# Designing a minibinder for serine acetyltransferase

The target is serine acetyltransferase from the Terrabacteria group.

Target sequence: MISYQDYKEELLEAAMKKDPSLKSKEEAVLYSPGIKALLSHYRAHELWIEGDYYEADEIAFKSRMETGIEIHPGAKIGRRTFIDHGMGIVIGETAEIGEDCLLYHGVTLGALANKKGKRHPSVGNNVMLGAGSVLLGDIKVGDNVKIGANAVVLENVESNSTAVGAPARVIKR

Starting binder: SEEKEEIFMESLYIITTAKSPQEAILQLMAFFERLQRRFDDDDDDLDEFFEEMMRKMVRAVIPYFSGEIDPEELEELFRRLFS

Every structure and binding outcome here comes from prediction, and none has been measured.

## 1. What do the binder mutations Q27K and R55K do?

Result: Predicted binding is about the same, so the starting design remains the running best. Binder position 27, in helix 2, has no stable partner with either residue. In helix 3, R55 rests against target L112, whereas lysine forms a salt bridge with target E155. One interaction may simply compensate for the other.

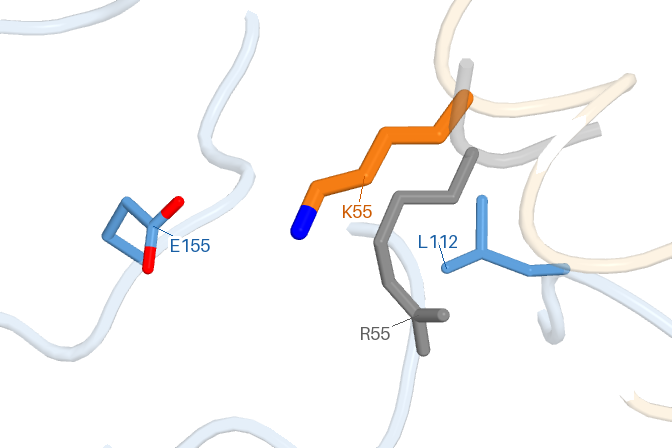
R55K beside target L112 and E155, with the old side chain gray, the new one orange and target residues blue. The close-ups each come from a single predicted structure, whose polar contacts are dashed; a bond that most other predictions lack is treated as absent in the text.

## 2. How does the binder respond to Q22K and F49A?

Result: The variant ties in silico and is set aside. Binder Q22 lies against target V134 and hydrogen-bonds to the backbone of N150. Lysine keeps the V134 contact but bonds to the target backbone at G106 and G132. Meanwhile, binder L26 and V58 lose their packing on target T108 and L136, respectively, which may offset the new bonds. Position 49 makes no lasting contact.

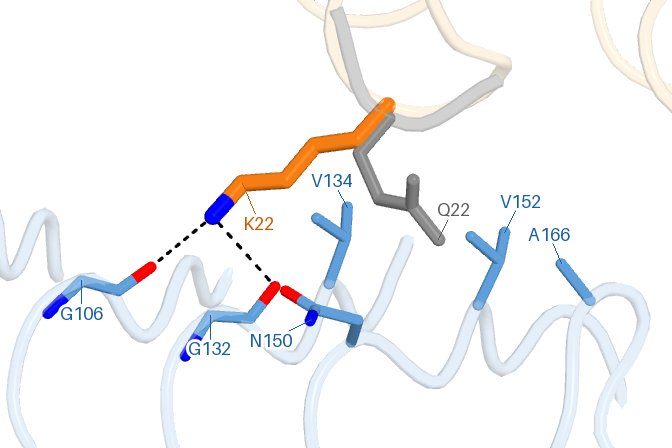
Q22K among target G106, G132, V134 and N150.

## 3. What if F49A is paired with S66N?

Result: Predicted binding is stronger, and both mutations enter the running best. The contacts offer little explanation. Binder A49 still has no steady partner, and N66, further along helix 3, only grazes target A166, where serine made no stable contact. Neither mutation is tested alone, so the credit belongs to the pair.

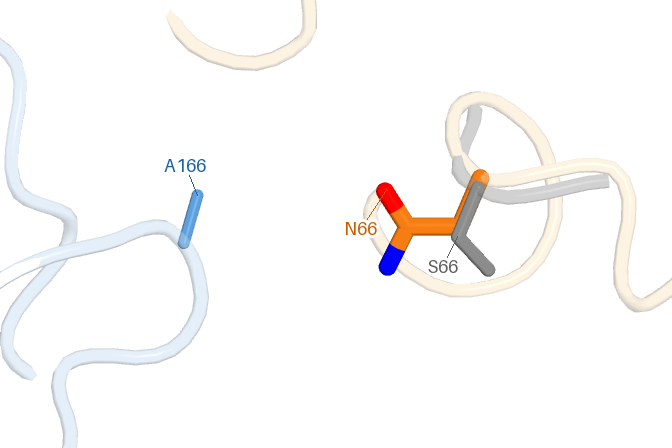
S66N next to target A166.

## 4. What happens with D44L and D47H?

Result: The variant underperforms badly in silico, with no reliable binding pose. In the running best, binder D44 forms a salt bridge with target K116, and D47 lies against target K115. The mutations remove negative charge from helix 3 where it faces these positively charged loop residues. That plausibly explains the loss, though either mutation could dominate.

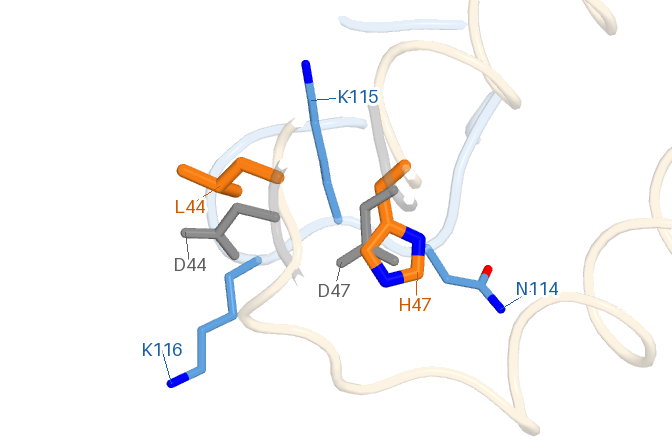
D44L and D47H with target N114, K115 and K116.

## 5. How do E51M and R55W fare?

Result: Predicted binding is far weaker, and the binder cannot be placed with confidence. Binder E51 normally lies along target L112, A113 and K115, pairing its charge with the lysine, while R55 also leans on L112. Methionine cannot form that salt bridge, and a rigid tryptophan ring may fit poorly where a flexible arginine sat.

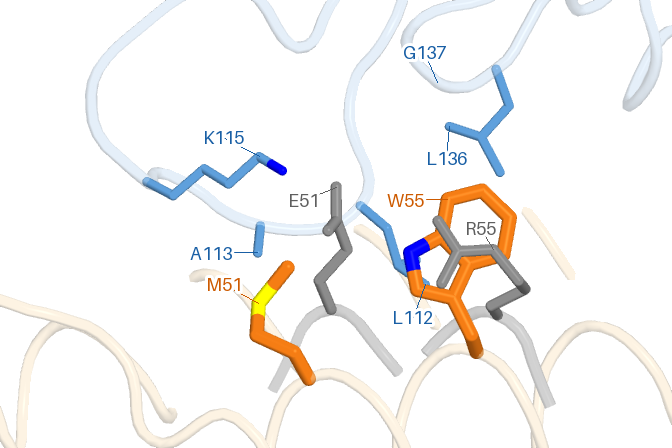
E51M and R55W near target L112, A113, K115 and L136.

## 6. What is the effect of E51Q and I62K?

Result: This variant falls far behind in silico, and its pose is uncertain. Glutamine preserves roughly the shape of binder E51 but removes the charge facing target K115. Lysine puts a charge where binder I62 nestles against the nonpolar target residues V152, A166 and P167. Either change could be costly, and this pairing cannot separate them.

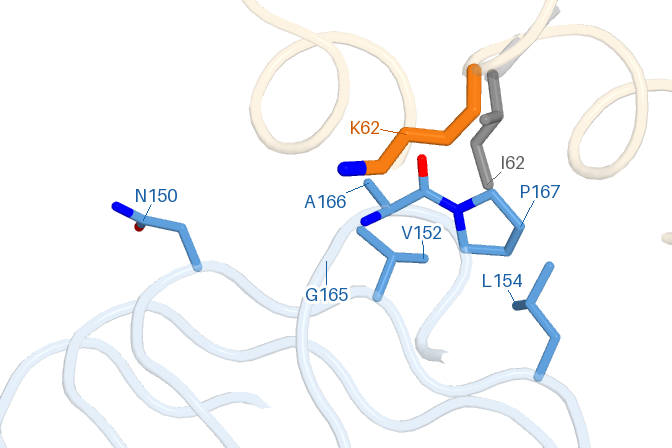
I62K, overlaid on the earlier design's pose, with target V152, A166 and P167.

## 7. Do D44P and E48D change anything?

Result: Predicted binding holds level, and the running best stays. Binder P44 gives up the salt bridge to target K116. The shorter D48 only brushes target K115, with which E48 formed a salt bridge. These bridges therefore look dispensable, suggesting that variant 4 suffers from D47H, or from leucine specifically at position 44, more than from losing the charge of D44.

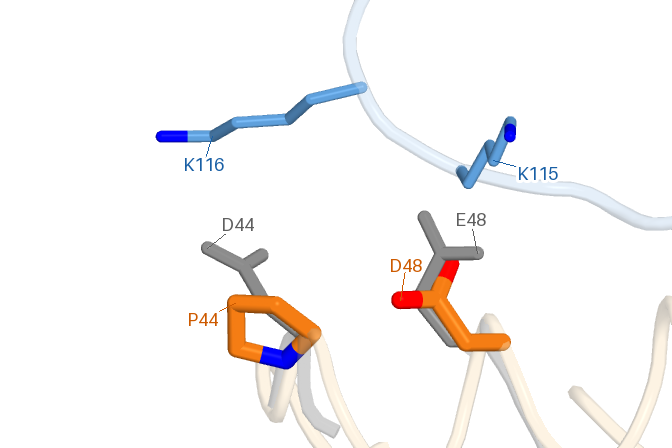
D44P and E48D alongside target K115 and K116.

## 8. Where do Q36M and E51K lead?

Result: Modelled binding is much weaker, and no dependable pose emerges. Methionine cannot reproduce the hydrogen bond from binder Q36 to the backbone of target N114, and E51K puts a positive charge opposite target K115. Every variant replacing E51 has now fared very poorly. That points to a need for glutamate here, although each also carries another mutation.

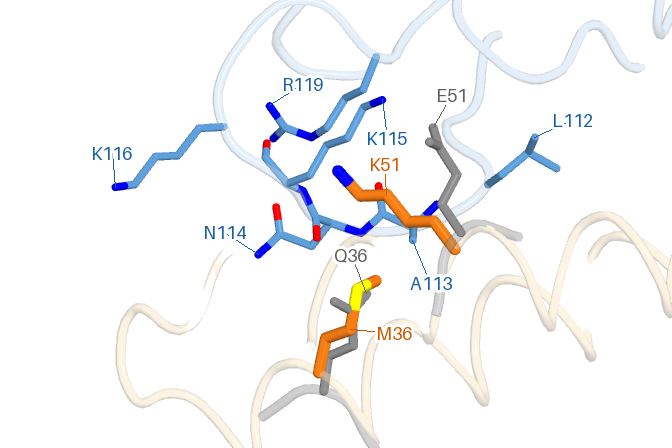
Q36M and E51K, overlaid on the earlier design's pose, with target L112, A113, N114 and K115.

## 9. What comes of D44N and M54A?

Result: The pair underperforms in silico and is dropped. Binder N44 keeps only a glancing contact with target K116 in place of a salt bridge. Alanine scarcely reaches target L112, which M54 covered; binder V58 picks up contact with that leucine while E51 loses it. Since D44P was tolerated, poorer packing around L112 is the likelier cause.

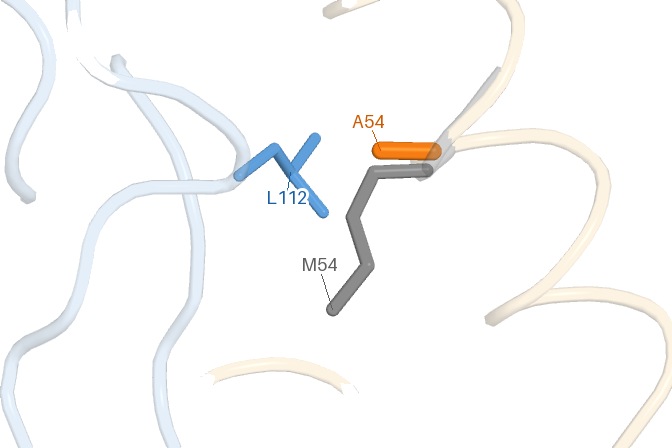
M54A beside target L112.

## 10. How does a variant with P21M and R34A compare?

Result: It outperforms the running best in silico and replaces it. Binder M21, in helix 2, reaches target A166, where proline had no steady contact. Binder R59 also gains packing on target L154, though Q22 and I25 lose theirs on target V152 and L136, respectively. The added nonpolar contact is a plausible benefit. Position 34 has no stable partner either way, but R34A may contribute indirectly.

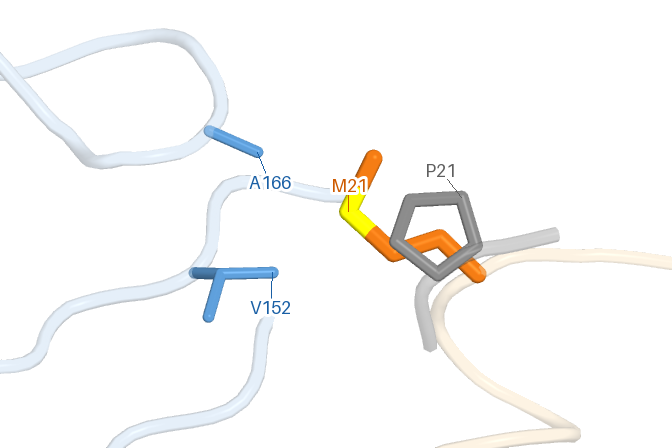
P21M with target V152 and A166.

## 11. What do R59H and I62V do in helix 3?

Result: Predicted binding is weaker, so neither is kept. Binder R59 lies against target L154 and forms a salt bridge with E155, while histidine merely skims E155. Valine at 62 retains target P167 but loses A166. The binder also loses a salt bridge from D42 to target K116 and a hydrogen bond from N66 to the A166 backbone. Both replacements are shorter, so reach may matter here.

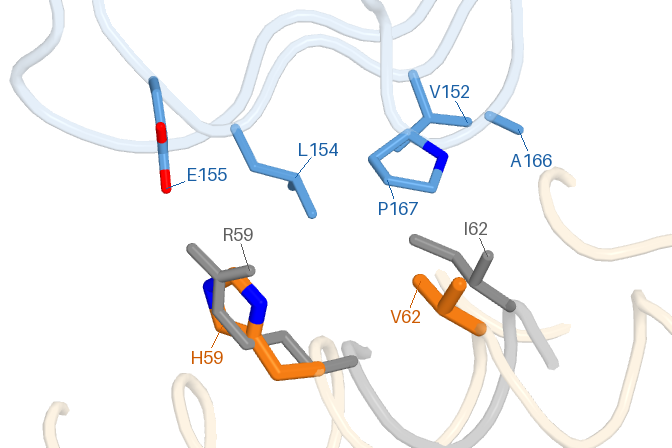
R59H and I62V facing target L154, E155, A166 and P167.

## 12. What about E33Q and P63A?

Result: Computed binding is stronger, and this becomes the running best. Binder E33 hardly meets target N114. Q33 packs against it, makes a backbone hydrogen bond with it, and also bonds to the backbone of target A111. Unlike a charged glutamate, glutamine can donate a side-chain hydrogen bond, which probably suits this loop.

Binder Q36 also gains a hydrogen bond to N114, and I62 regains target V152. Position 63 has no lasting contact, but removing a proline may settle helix 3, so both mutations could contribute.

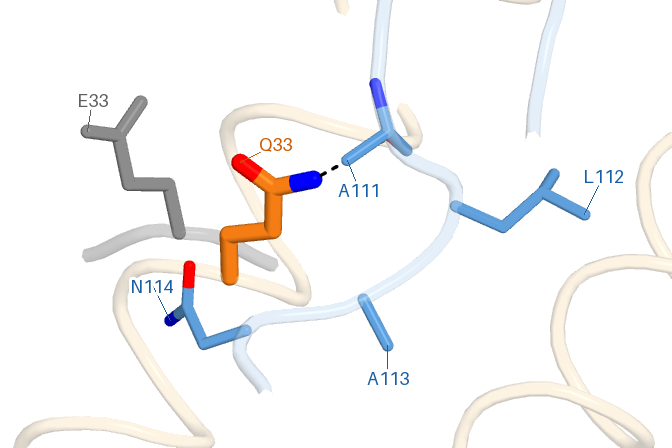
E33Q beside target A111, L112, A113 and N114.

## 13. How do R37E and R55K behave together?

Result: There is no clear change in silico, and neither is carried forward. Binder position 37 only grazes target N114 with either charge. K55 keeps the packing on target L112 and adds a salt bridge to E155, while binder Q36 loses its newly gained bond to N114. The changes may cancel, or each may matter little.

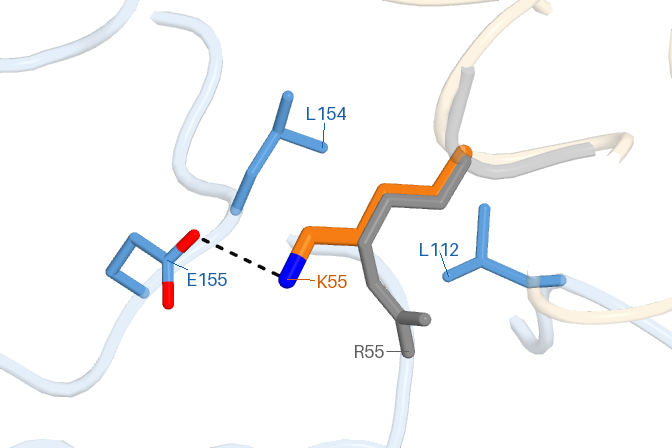
R55K with target L112, L154 and E155.

## 14. What follows from R37I and D42E?

Result: The variant underperforms the running best in silico. Binder I37 remains at the fringe of target N114, and E42, in a binder loop, loses the faint contact D42 had with target K116. Binder Q36 again loses a bond to N114, but variant 13 tolerated that. These small contact changes do not readily explain the decline.

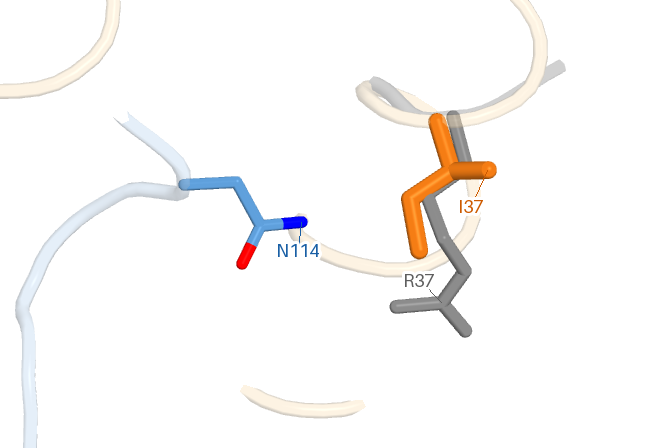
R37I near target N114.

## 15. What if R37E comes with L46I?

Result: Predicted binding is essentially unchanged, and the running best stands. Neither leucine nor isoleucine at binder position 46 engages the target steadily, and E37 stays marginal to target N114. The same Q36 bond disappears, this time with no new salt bridge to compensate, suggesting that it contributes little.

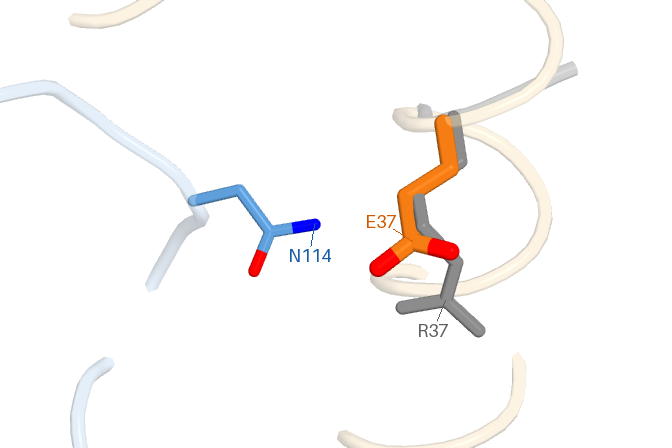
R37E near target N114.

## 16. How do E6M and Q36N affect the interface?

Result: Binding is predicted to be weaker, and the pair is discarded. Binder position 6, in helix 1, has no stable contact before or after. Asparagine at 36 still touches target N114 but loses glutamine's hydrogen bonds, including the one to the backbone. Binder Q33 also stops packing on N114, as does E51 on target K115. The shorter amide probably cannot reach far enough to hold this loop.

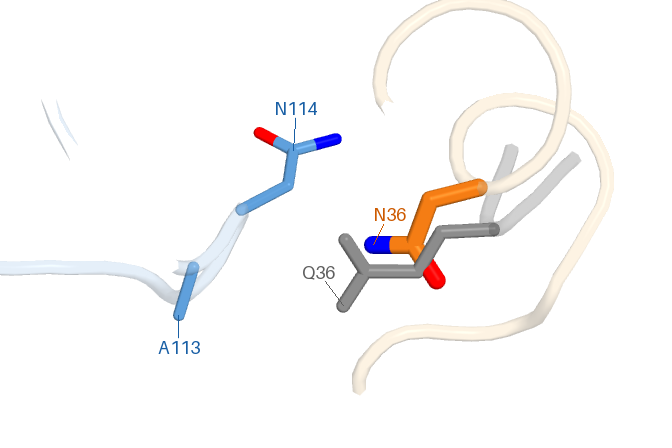
Q36N with target A113 and N114.

## 17. What does pairing D40G with R55K do?

Result: The variant matches the running best in silico and is not adopted. Binder loop position 40 has no steady partner as aspartate or glycine. K55 again lies against target L112 and pairs with E155. Across the variants containing R55K, that salt bridge never brings a net predicted gain.

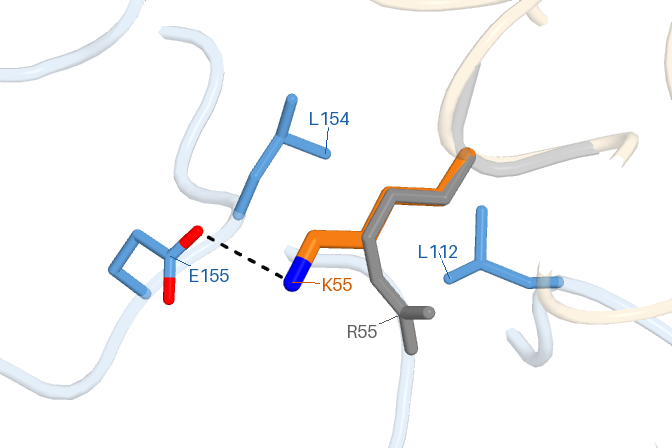
R55K alongside target L112, L154 and E155.

## 18. How do M29Q and N66F turn out?

Result: Predicted binding is far weaker, so the running best is retained. Binder Q29 trades methionine's packing on target L136 for a hydrogen bond to the A111 backbone, and Q33 loses its own bond there. F66 packs against target A166 but gives up asparagine's bond to its backbone.

Binder L26 gains target V134, while V58 and I62 lose target L136 and V152, respectively. Uncovering this hydrophobic surface is a likely cost, though the two mutations' effects cannot be separated.

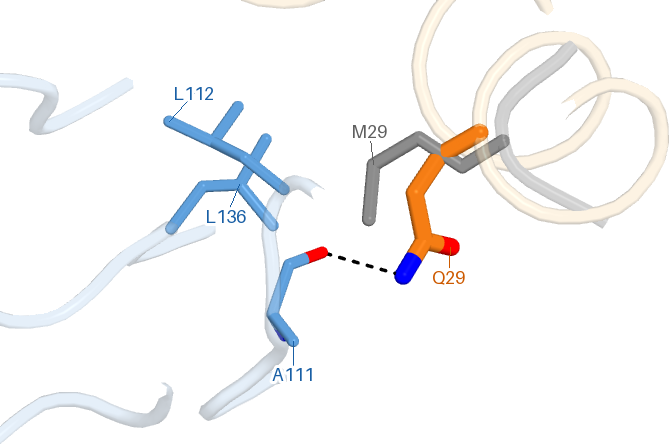
M29Q among target A111, L112 and L136.

## The overall best design

Variant 12 is the overall best, and it far outperforms the starting design in silico. It carries P21M, E33Q, R34A, F49A, P63A and S66N, and its interface is predicted with confidence.

Final binder: SEEKEEIFMESLYIITTAKSMQEAILQLMAFFQALQRRFDDDDDDLDEAFEEMMRKMVRAVIAYFNGEIDPEELEELFRRLFS

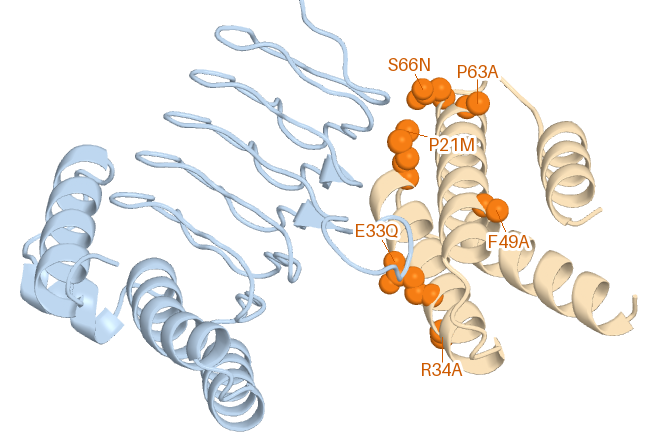
The whole final complex, with the target pale blue, the binder pale orange and side chains that differ from the start as orange spheres.

## What this target wants from a binder

The predictions favor nonpolar side chains covering the target's strands and nearby loops. From binder helix 2, M21 meets target A166, I25 meets V152, L26 meets T108 and M29 meets L136. From helix 3, F50 meets target A113, M54 covers L112, V58 spans L136 and L154, and I62 sits against V152, A166 and P167. Variants that shrink binder M54 or I62, or make M29 or I62 polar, all have weaker predicted binding.

Where the target offers backbone hydrogen bonds, the predictions favor amides with enough reach. Binder Q33 and Q36 hold the target loop at A111 and N114, while Q22 bonds to target N150 and N66 to target A166.

Among the charged positions, they favor binder E51 opposite target K115, probably with D47 alongside, and R59 opposite target E155. Replacing these is best avoided. The salt bridges from binder positions 44, 48 and 55 appear optional, so a new charge pair alone is no reason to expect stronger binding. Because the mutations come in pairs, each of these position-by-position preferences remains an inference.